Target: a DUF5615 domain-containing protein from Lewinellaceae, possibly just one domain of it.

Target sequence: MKFLVDTQLPFKLAVALRRMGFEASHTTDYKNGHLLDDEKIREIAIENQQVIITKDADFFNAYILFGAPPKVLYLTFGNISNKALLTYFQDHFEAIYDLFDADSEIIELSRAGYADRTLST

Starting minibinder: NQAEEEFRRKERELKEDFEEAAEYITETAVRKWGPKESPEELRRIIESGVAYARGQYEEKLRELRAAR

Predicted complex (target, then binder):
């Protein structure tokens, strides 16, 4: 299972996920990746079978309208330091990964914890 | 005072985060696109990415200062 960290999130998150043993990239790993709009980022994630990690509501809204793919990890922390964000992922990401591996499609991650937002049939 | 020290620590962290992002962007560009791009195009790619990272840093710094 592969992950794509959105431009507004730190590249260090992708590095940390790789150090934890997961396949992860950041949009700046693509040429001019910081210039990609949300539609193009979704297209890349679909093509490469990546779960998008983002704080941008546009990806959540696109999931509501069109479903997966792509699967989405949607962050609603608000303002959070890079250090605190990395610590939170170190503490919780294994459980989040297991949910996606068990066919969850969208998970919201906040200071209060995580919530599976996958639409039911 | 402790509030001023905390503000200065957060300010330093934002600057360090930017410097690390700029380094990551530069090293990635040289490694991935340096062999195939002209020096002028490589420079343009790097400058565009670093300018974006600087903009993100400046916005976070403004937010930190406004919350002071």

All structures and binding effects here are computed rather than measured, and may be mistaken.

## Step 1: Glu37

Q: Weaker or stronger: the binder with leucine in place of Glu37?

A: Weaker, the prediction says. From a binder loop, Glu37 forms a salt bridge with the target's Lys31. Leucine only grazes that lysine, and losing the charge pairing probably explains the drop. Glu37 stays.

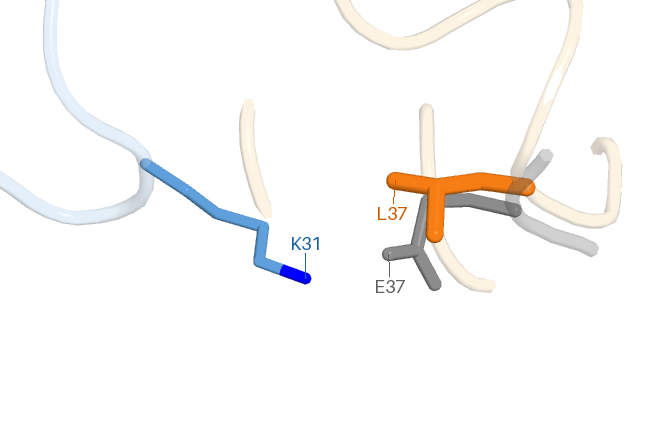
Leucine in place of Glu37 beside target Lys31, with the old side chain gray, the new one orange and target residues blue. The close-ups each come from a single predicted structure, whose polar contacts are dashed; the description keeps to bonds found in a majority of the models.

## Step 2: Ser48

Q: Is the binder improved by threonine in place of Ser48?

A: It appears not; predicted binding worsens. Ser48, in the binder's second helix, hydrogen-bonds to target His34 through backbone and side chain. Threonine merely brushes target Asn32 and His34, perhaps because its extra methyl disturbs a close fit. Ser48 stays.

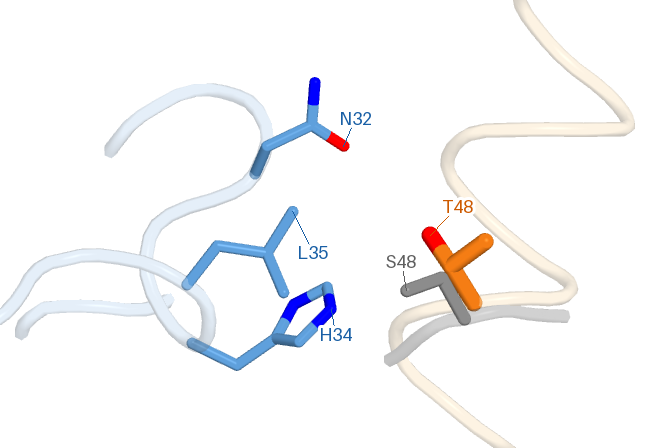
Threonine in place of Ser48, with target Asn32, His34 and Leu35.

## Step 3: Glu20 and Tyr52

Q: Are aspartate in place of Glu20 and phenylalanine in place of Tyr52 an upgrade for binding?

A: Yes, a predicted upgrade. In the first helix, the shorter Asp20 retains the packing on target Phe11 and the salt bridge to Lys12, and now also packs against that lysine. In the second, Phe52 rests on target Thr7 and His34 as tyrosine does. Either edit could be responsible, and both enter the baseline.

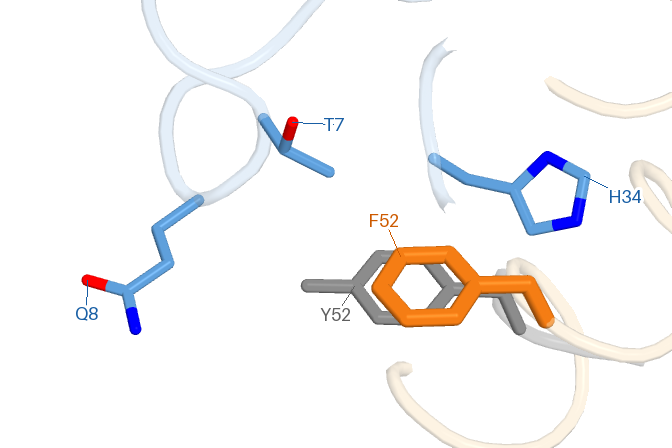
Phenylalanine in place of Tyr52, with target Thr7, Gln8 and His34.

## Step 4: Asp17 and Lys32

Q: Would you keep or drop the variant with glutamate in place of Asp17 and proline in place of Lys32?

A: Drop it; predicted binding suffers badly. In the baseline, Asp17 hydrogen-bonds to target Asn82, and Lys32 to the backbone of target Asp29. The variant has no reliable bound arrangement. Proline may disrupt the first helix, though the edits are not tested separately.

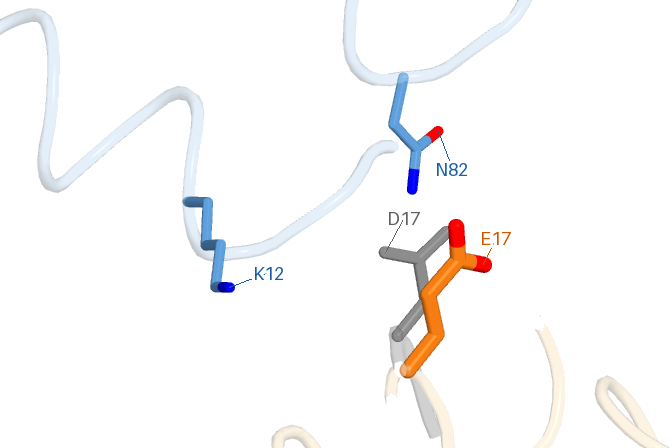
Glutamate in place of Asp17, with target Lys12 and Asn82.

## Step 5: Ala21

Q: How does leucine in place of Ala21 affect recognition of the target?

A: Recognition is predicted to improve. Both side chains pack from the first helix onto target Phe11, but the larger leucine probably buries more of that hydrophobic ring. Leu21 joins the baseline.

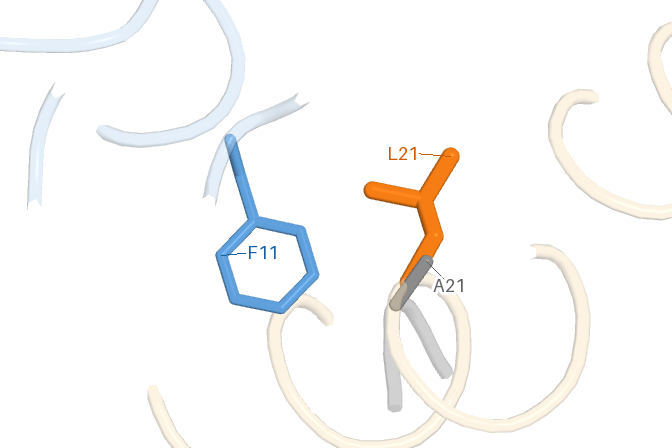
Leucine in place of Ala21, with target Phe11.

## Step 6: Leu21 and Tyr24

Q: Weaker or stronger: the binder with tyrosine in place of Leu21 and phenylalanine in place of Tyr24?

A: Much weaker, by prediction. Both rings pack on target Phe11, and Tyr21 reaches target Thr28, which binder Ile25 no longer touches. Phe24 lacks the hydroxyl that bonds to target Asp29, although binder Lys32 gains a salt bridge there. The missing hydroxyl or crowding at 21 could be the cause. The baseline stands.

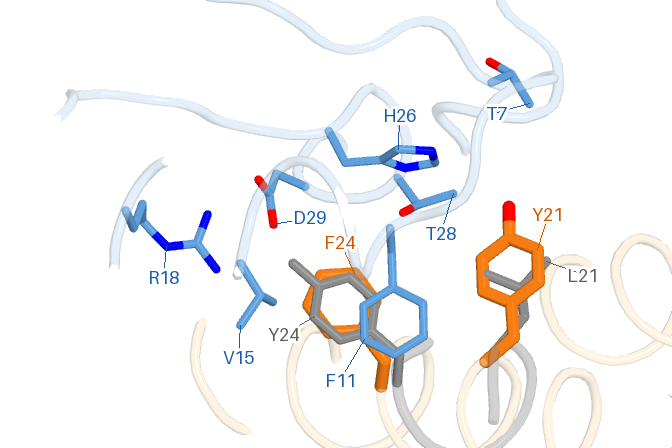
Tyrosine in place of Leu21 and phenylalanine in place of Tyr24, with target residues including Phe11, Thr28 and Asp29.

## Step 7: Ile25 and Phe52

Q: Is the binder improved by threonine in place of Ile25 and tyrosine in place of Phe52?

A: It appears not; modelled binding worsens. Thr25 still packs on target Thr28, but offers less nonpolar surface. Tyr52 keeps the packing on target Thr7 and His34 and adds a hydrogen bond to Thr7's backbone. That bond does not rescue the pair, and neither edit is kept.

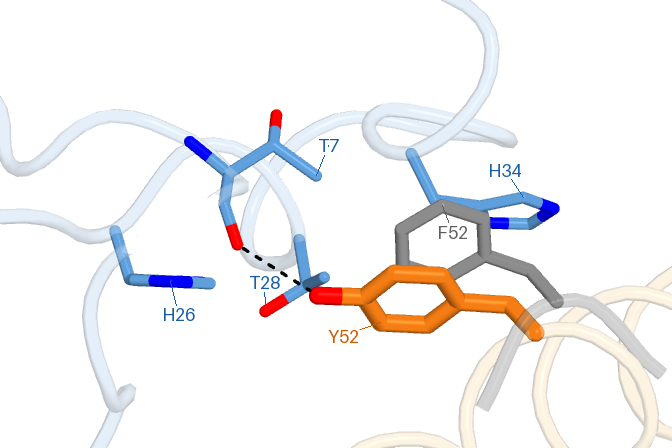
Tyrosine in place of Phe52, with target Thr7, His26, Thr28 and His34.

## Step 8: Glu5

Q: Is arginine in place of Glu5 an upgrade over the baseline?

A: No, it is predicted to be a sideways move. Early in the first helix, neither residue makes lasting contact with the target, which probably explains why reversing the charge matters so little. Glu5 stays.

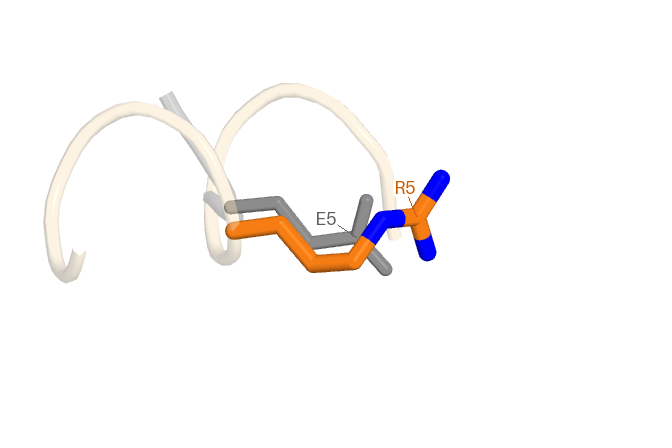
Arginine in place of Glu5, with no target residue near enough to draw.

## Step 9: Tyr24 and Ile45

Q: Would you keep or drop the variant with arginine in place of Tyr24 and histidine in place of Ile45?

A: Drop it; computed binding falls sharply. In the baseline, Tyr24 engages target Phe11 and Asp29, while Ile45, in the second helix, packs on target Lys31. The variant cannot be confidently placed on the target. Both edits make packing residues more polar, so either may be at fault.

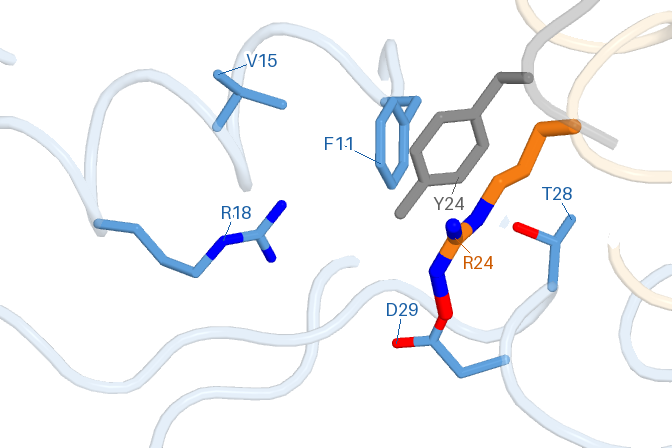
Arginine in place of Tyr24, with target Phe11, Val15, Arg18, Thr28 and Asp29.

## Step 10: Glu37

Q: What does aspartate in place of Glu37 do to recognition?

A: Predicted recognition looks essentially the same. The shorter acid preserves the salt bridge with target Lys31. Together with step 1, this suggests that charge matters more than length here. The baseline keeps Glu37.

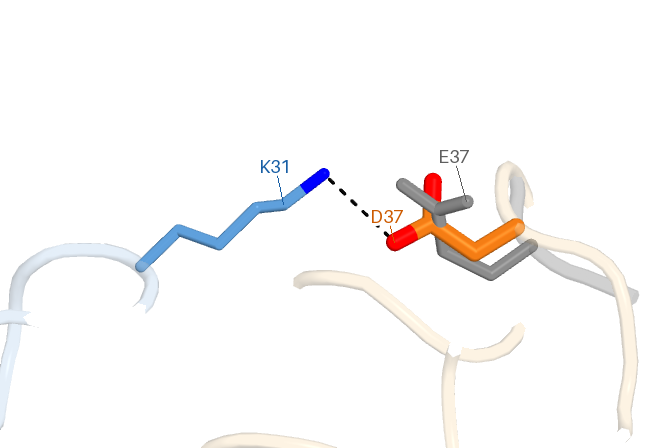
Aspartate in place of Glu37, with target Lys31.

## Step 11: Lys15 and Ile45

Q: Weaker or stronger: the binder with leucine in place of both Lys15 and Ile45?

A: Stronger, as modelled. Position 15, in the first helix, has no persistent target contact before or after, and Leu45 packs on target Lys31 as isoleucine does. The contacts leave the gain unexplained, though leucine generally suits helices well. Both edits join the baseline.

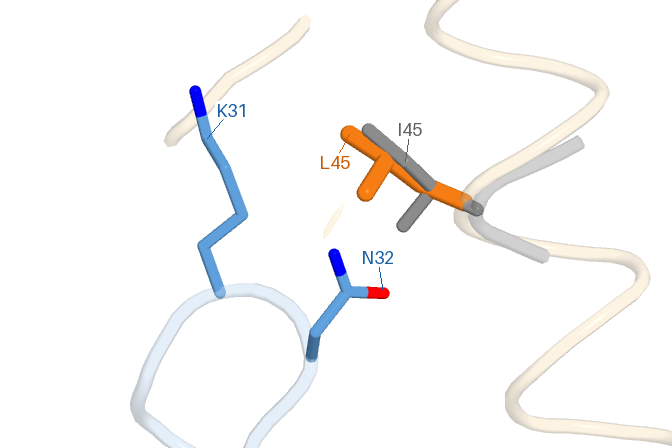
Leucine in place of Ile45, with target Lys31 and Asn32.

## Step 12: Leu21 and Trp33

Q: Is the binder improved by methionine in place of Leu21 and histidine in place of Trp33?

A: It appears not; predicted binding worsens greatly. Trp33, late in the first helix, spans target Asp29, Tyr30 and Lys31. The smaller histidine packs only on Lys31 and bonds to its backbone. Met21 touches target Phe11 and Thr28. Binder Thr28 gains packing on target Asp29, but binder Ile25 and Lys32 lose their contacts. Losing the broad ring is a plausible cause, though methionine may contribute. The baseline stands.

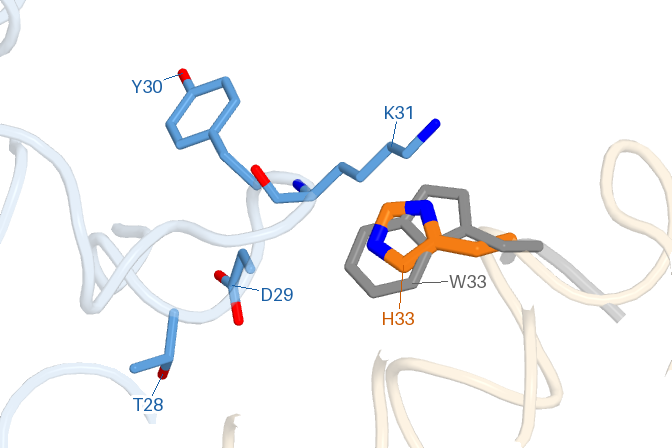
Histidine in place of Trp33, with target Thr28, Asp29, Tyr30 and Lys31.

## Step 13: Tyr24 and Trp33

Q: Are glutamate in place of Tyr24 and phenylalanine in place of Trp33 an upgrade?

A: No, they are a steep predicted downgrade, leaving no dependable model of the complex. In the current baseline, Tyr24 packs on target Phe11 and hydrogen-bonds to both Arg18 and Asp29. Glutamate might be repelled by Asp29, while phenylalanine offers target Asp29 through Lys31 less surface than tryptophan. Neither edit is kept.

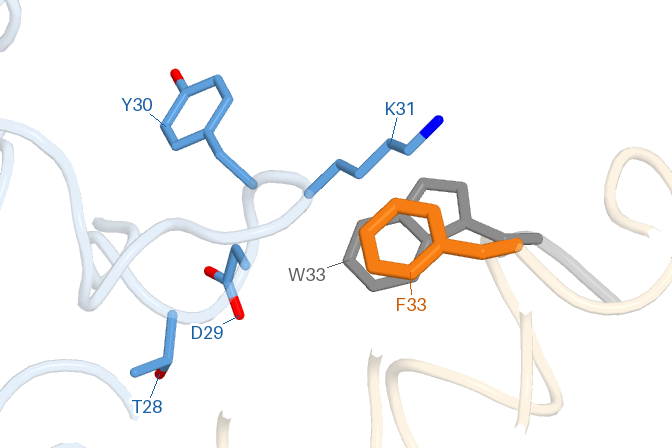
Phenylalanine in place of Trp33, with target Thr28, Asp29, Tyr30 and Lys31.

## Step 14: Leu21

Q: Would you keep or drop the variant with glutamine in place of Leu21?

A: Drop it; binding is expected to suffer heavily. Glutamine still packs on target Phe11, so the contact alone does not explain the loss. Burying a polar amide against a hydrophobic ring is the likely cost.

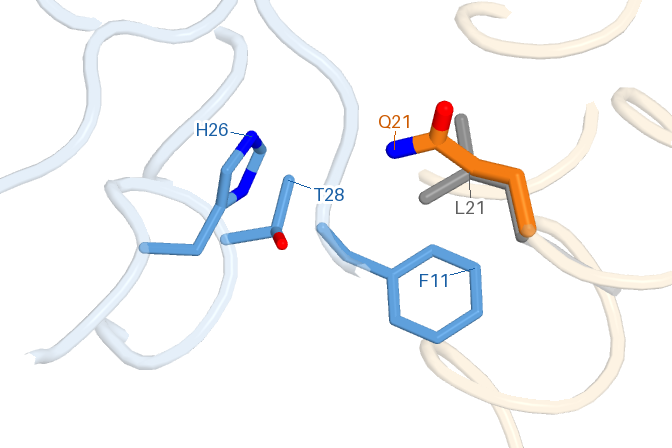
Glutamine in place of Leu21, with target Phe11, His26 and Thr28.

## Step 15: Gly49

Q: How does lysine in place of Gly49 affect recognition?

A: Modelled recognition hardly changes. Gly49, in the second helix, only skims target His34. Lysine hydrogen-bonds to target Thr28 and the backbones of Thr28, Tyr30 and Lys31, and packs on Lys31 and His34. Binder Tyr24 takes over from Ile25 against target Thr28, while binder Ser48 loses its backbone bond to target His34 and binder Gln56 its bond to target Gln8. Gains and losses seem to cancel, and Gly49 stays.

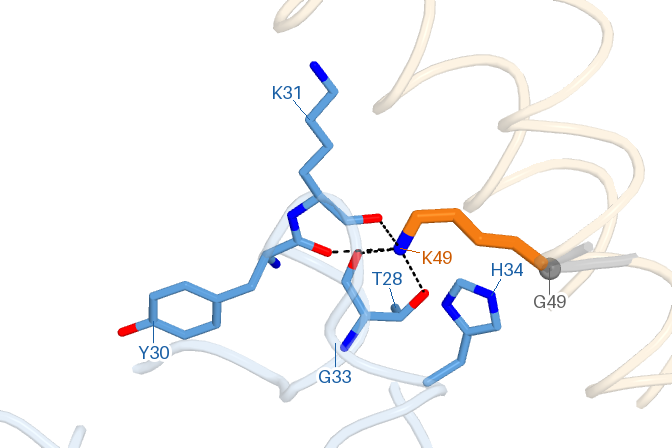
Lysine in place of Gly49, with target Thr28, Tyr30, Lys31, Gly33 and His34.

## Step 16: Asp17 and Leu21

Q: Weaker or stronger: the binder with valine in place of Asp17 and phenylalanine in place of Leu21?

A: Neither, according to the prediction. Val17 gives up the hydrogen bond to target Asn82. Phe21 packs on target Phe11, His26 and Thr28, while binder Ile25 loses touch with Thr28. The edits may offset each other, or each may matter little. The baseline stands.

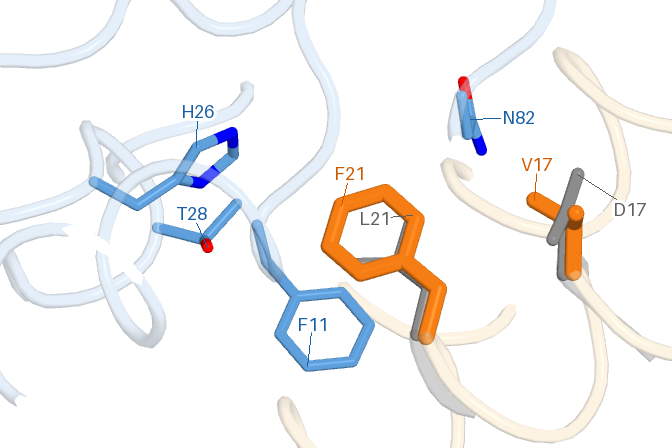
Valine in place of Asp17 and phenylalanine in place of Leu21, with target Phe11, His26, Thr28 and Asn82.

## Step 17: Tyr24 and Lys32

Q: Is the binder improved by phenylalanine in place of Tyr24 and arginine in place of Lys32?

A: It appears not; computed binding is far worse. Arg32 keeps the bond to target Asp29's backbone and adds packing and a salt bridge there. Phe24 still meets target Phe11 but cannot hydrogen-bond to Arg18 or Asp29, and binder Gln56 loses its bond to target Gln8. As in step 6, the missing hydroxyl is a suspect, though never isolated. Neither edit is kept.

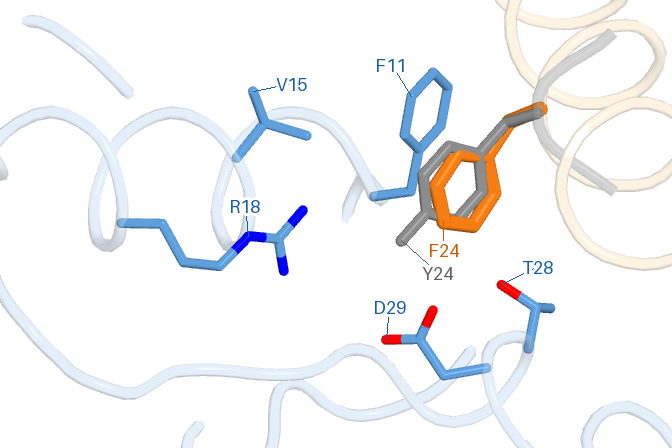
Phenylalanine in place of Tyr24, with target Phe11, Val15, Arg18, Thr28 and Asp29.

## Step 18: Glu27

Q: Is arginine in place of Glu27 an upgrade over the baseline?

A: No, the prediction makes it a sideways move. Neither residue at this first-helix position holds a contact with the target, so the charge seems unimportant. Glu27 stays.

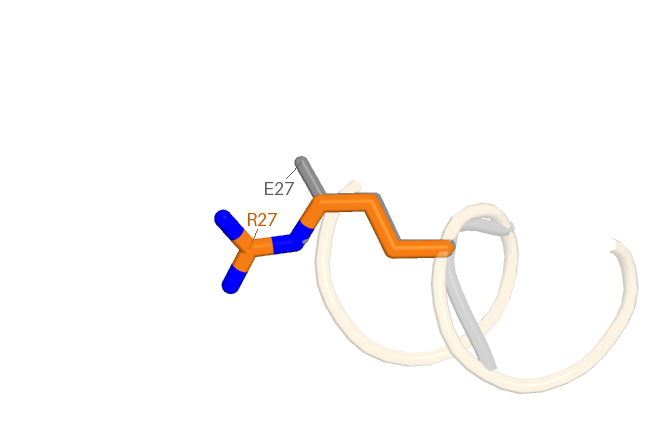
Arginine in place of Glu27, with no target residue close enough to show.

## What the predictions favor

The best design carries Leu15, Asp20, Leu21, Leu45 and Phe52. It is predicted to bind far better than the start, with a confidently modelled interface.

Final minibinder: NQAEEEFRRKERELLEDFEDLAEYITETAVRKWGPKESPEELRRLIESGVAFARGQYEEKLRELRAAR

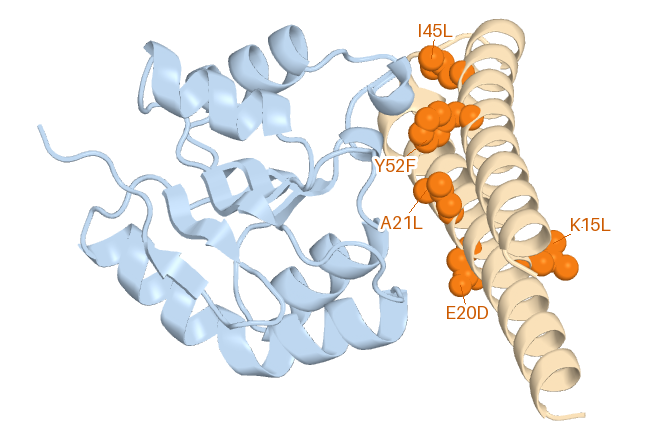
The final complex, with the target pale blue, the binder pale orange and side chains that differ from the start as orange spheres.

Around target Phe11, the predictions favor a sizeable nonpolar side chain at binder position 21, such as leucine, and tyrosine at 24, whose hydroxyl can reach target Arg18 and Asp29. Nearby, binder Asp20 pairs with target Lys12, and binder Ile25 packs on target Thr28.

For target Asp29 through Lys31, they favor a binder with the broad ring of Trp33, a backbone-bonding Lys32, an acid at 37 and an aliphatic residue at 45. Target His34 suits a small hydrogen-bonding serine at 48 and an aromatic ring at 52. Binder Asp17 and Gln56 add bonds to target Asn82 and Gln8, though both bonds are absent from variants predicted to bind about as well.

The single edits argue against a polar amide at 21, threonine at 48 and loss of the charge at 37. Replacing Tyr24 or Trp33, or putting proline at 32, also looks risky, although that evidence comes only from paired edits.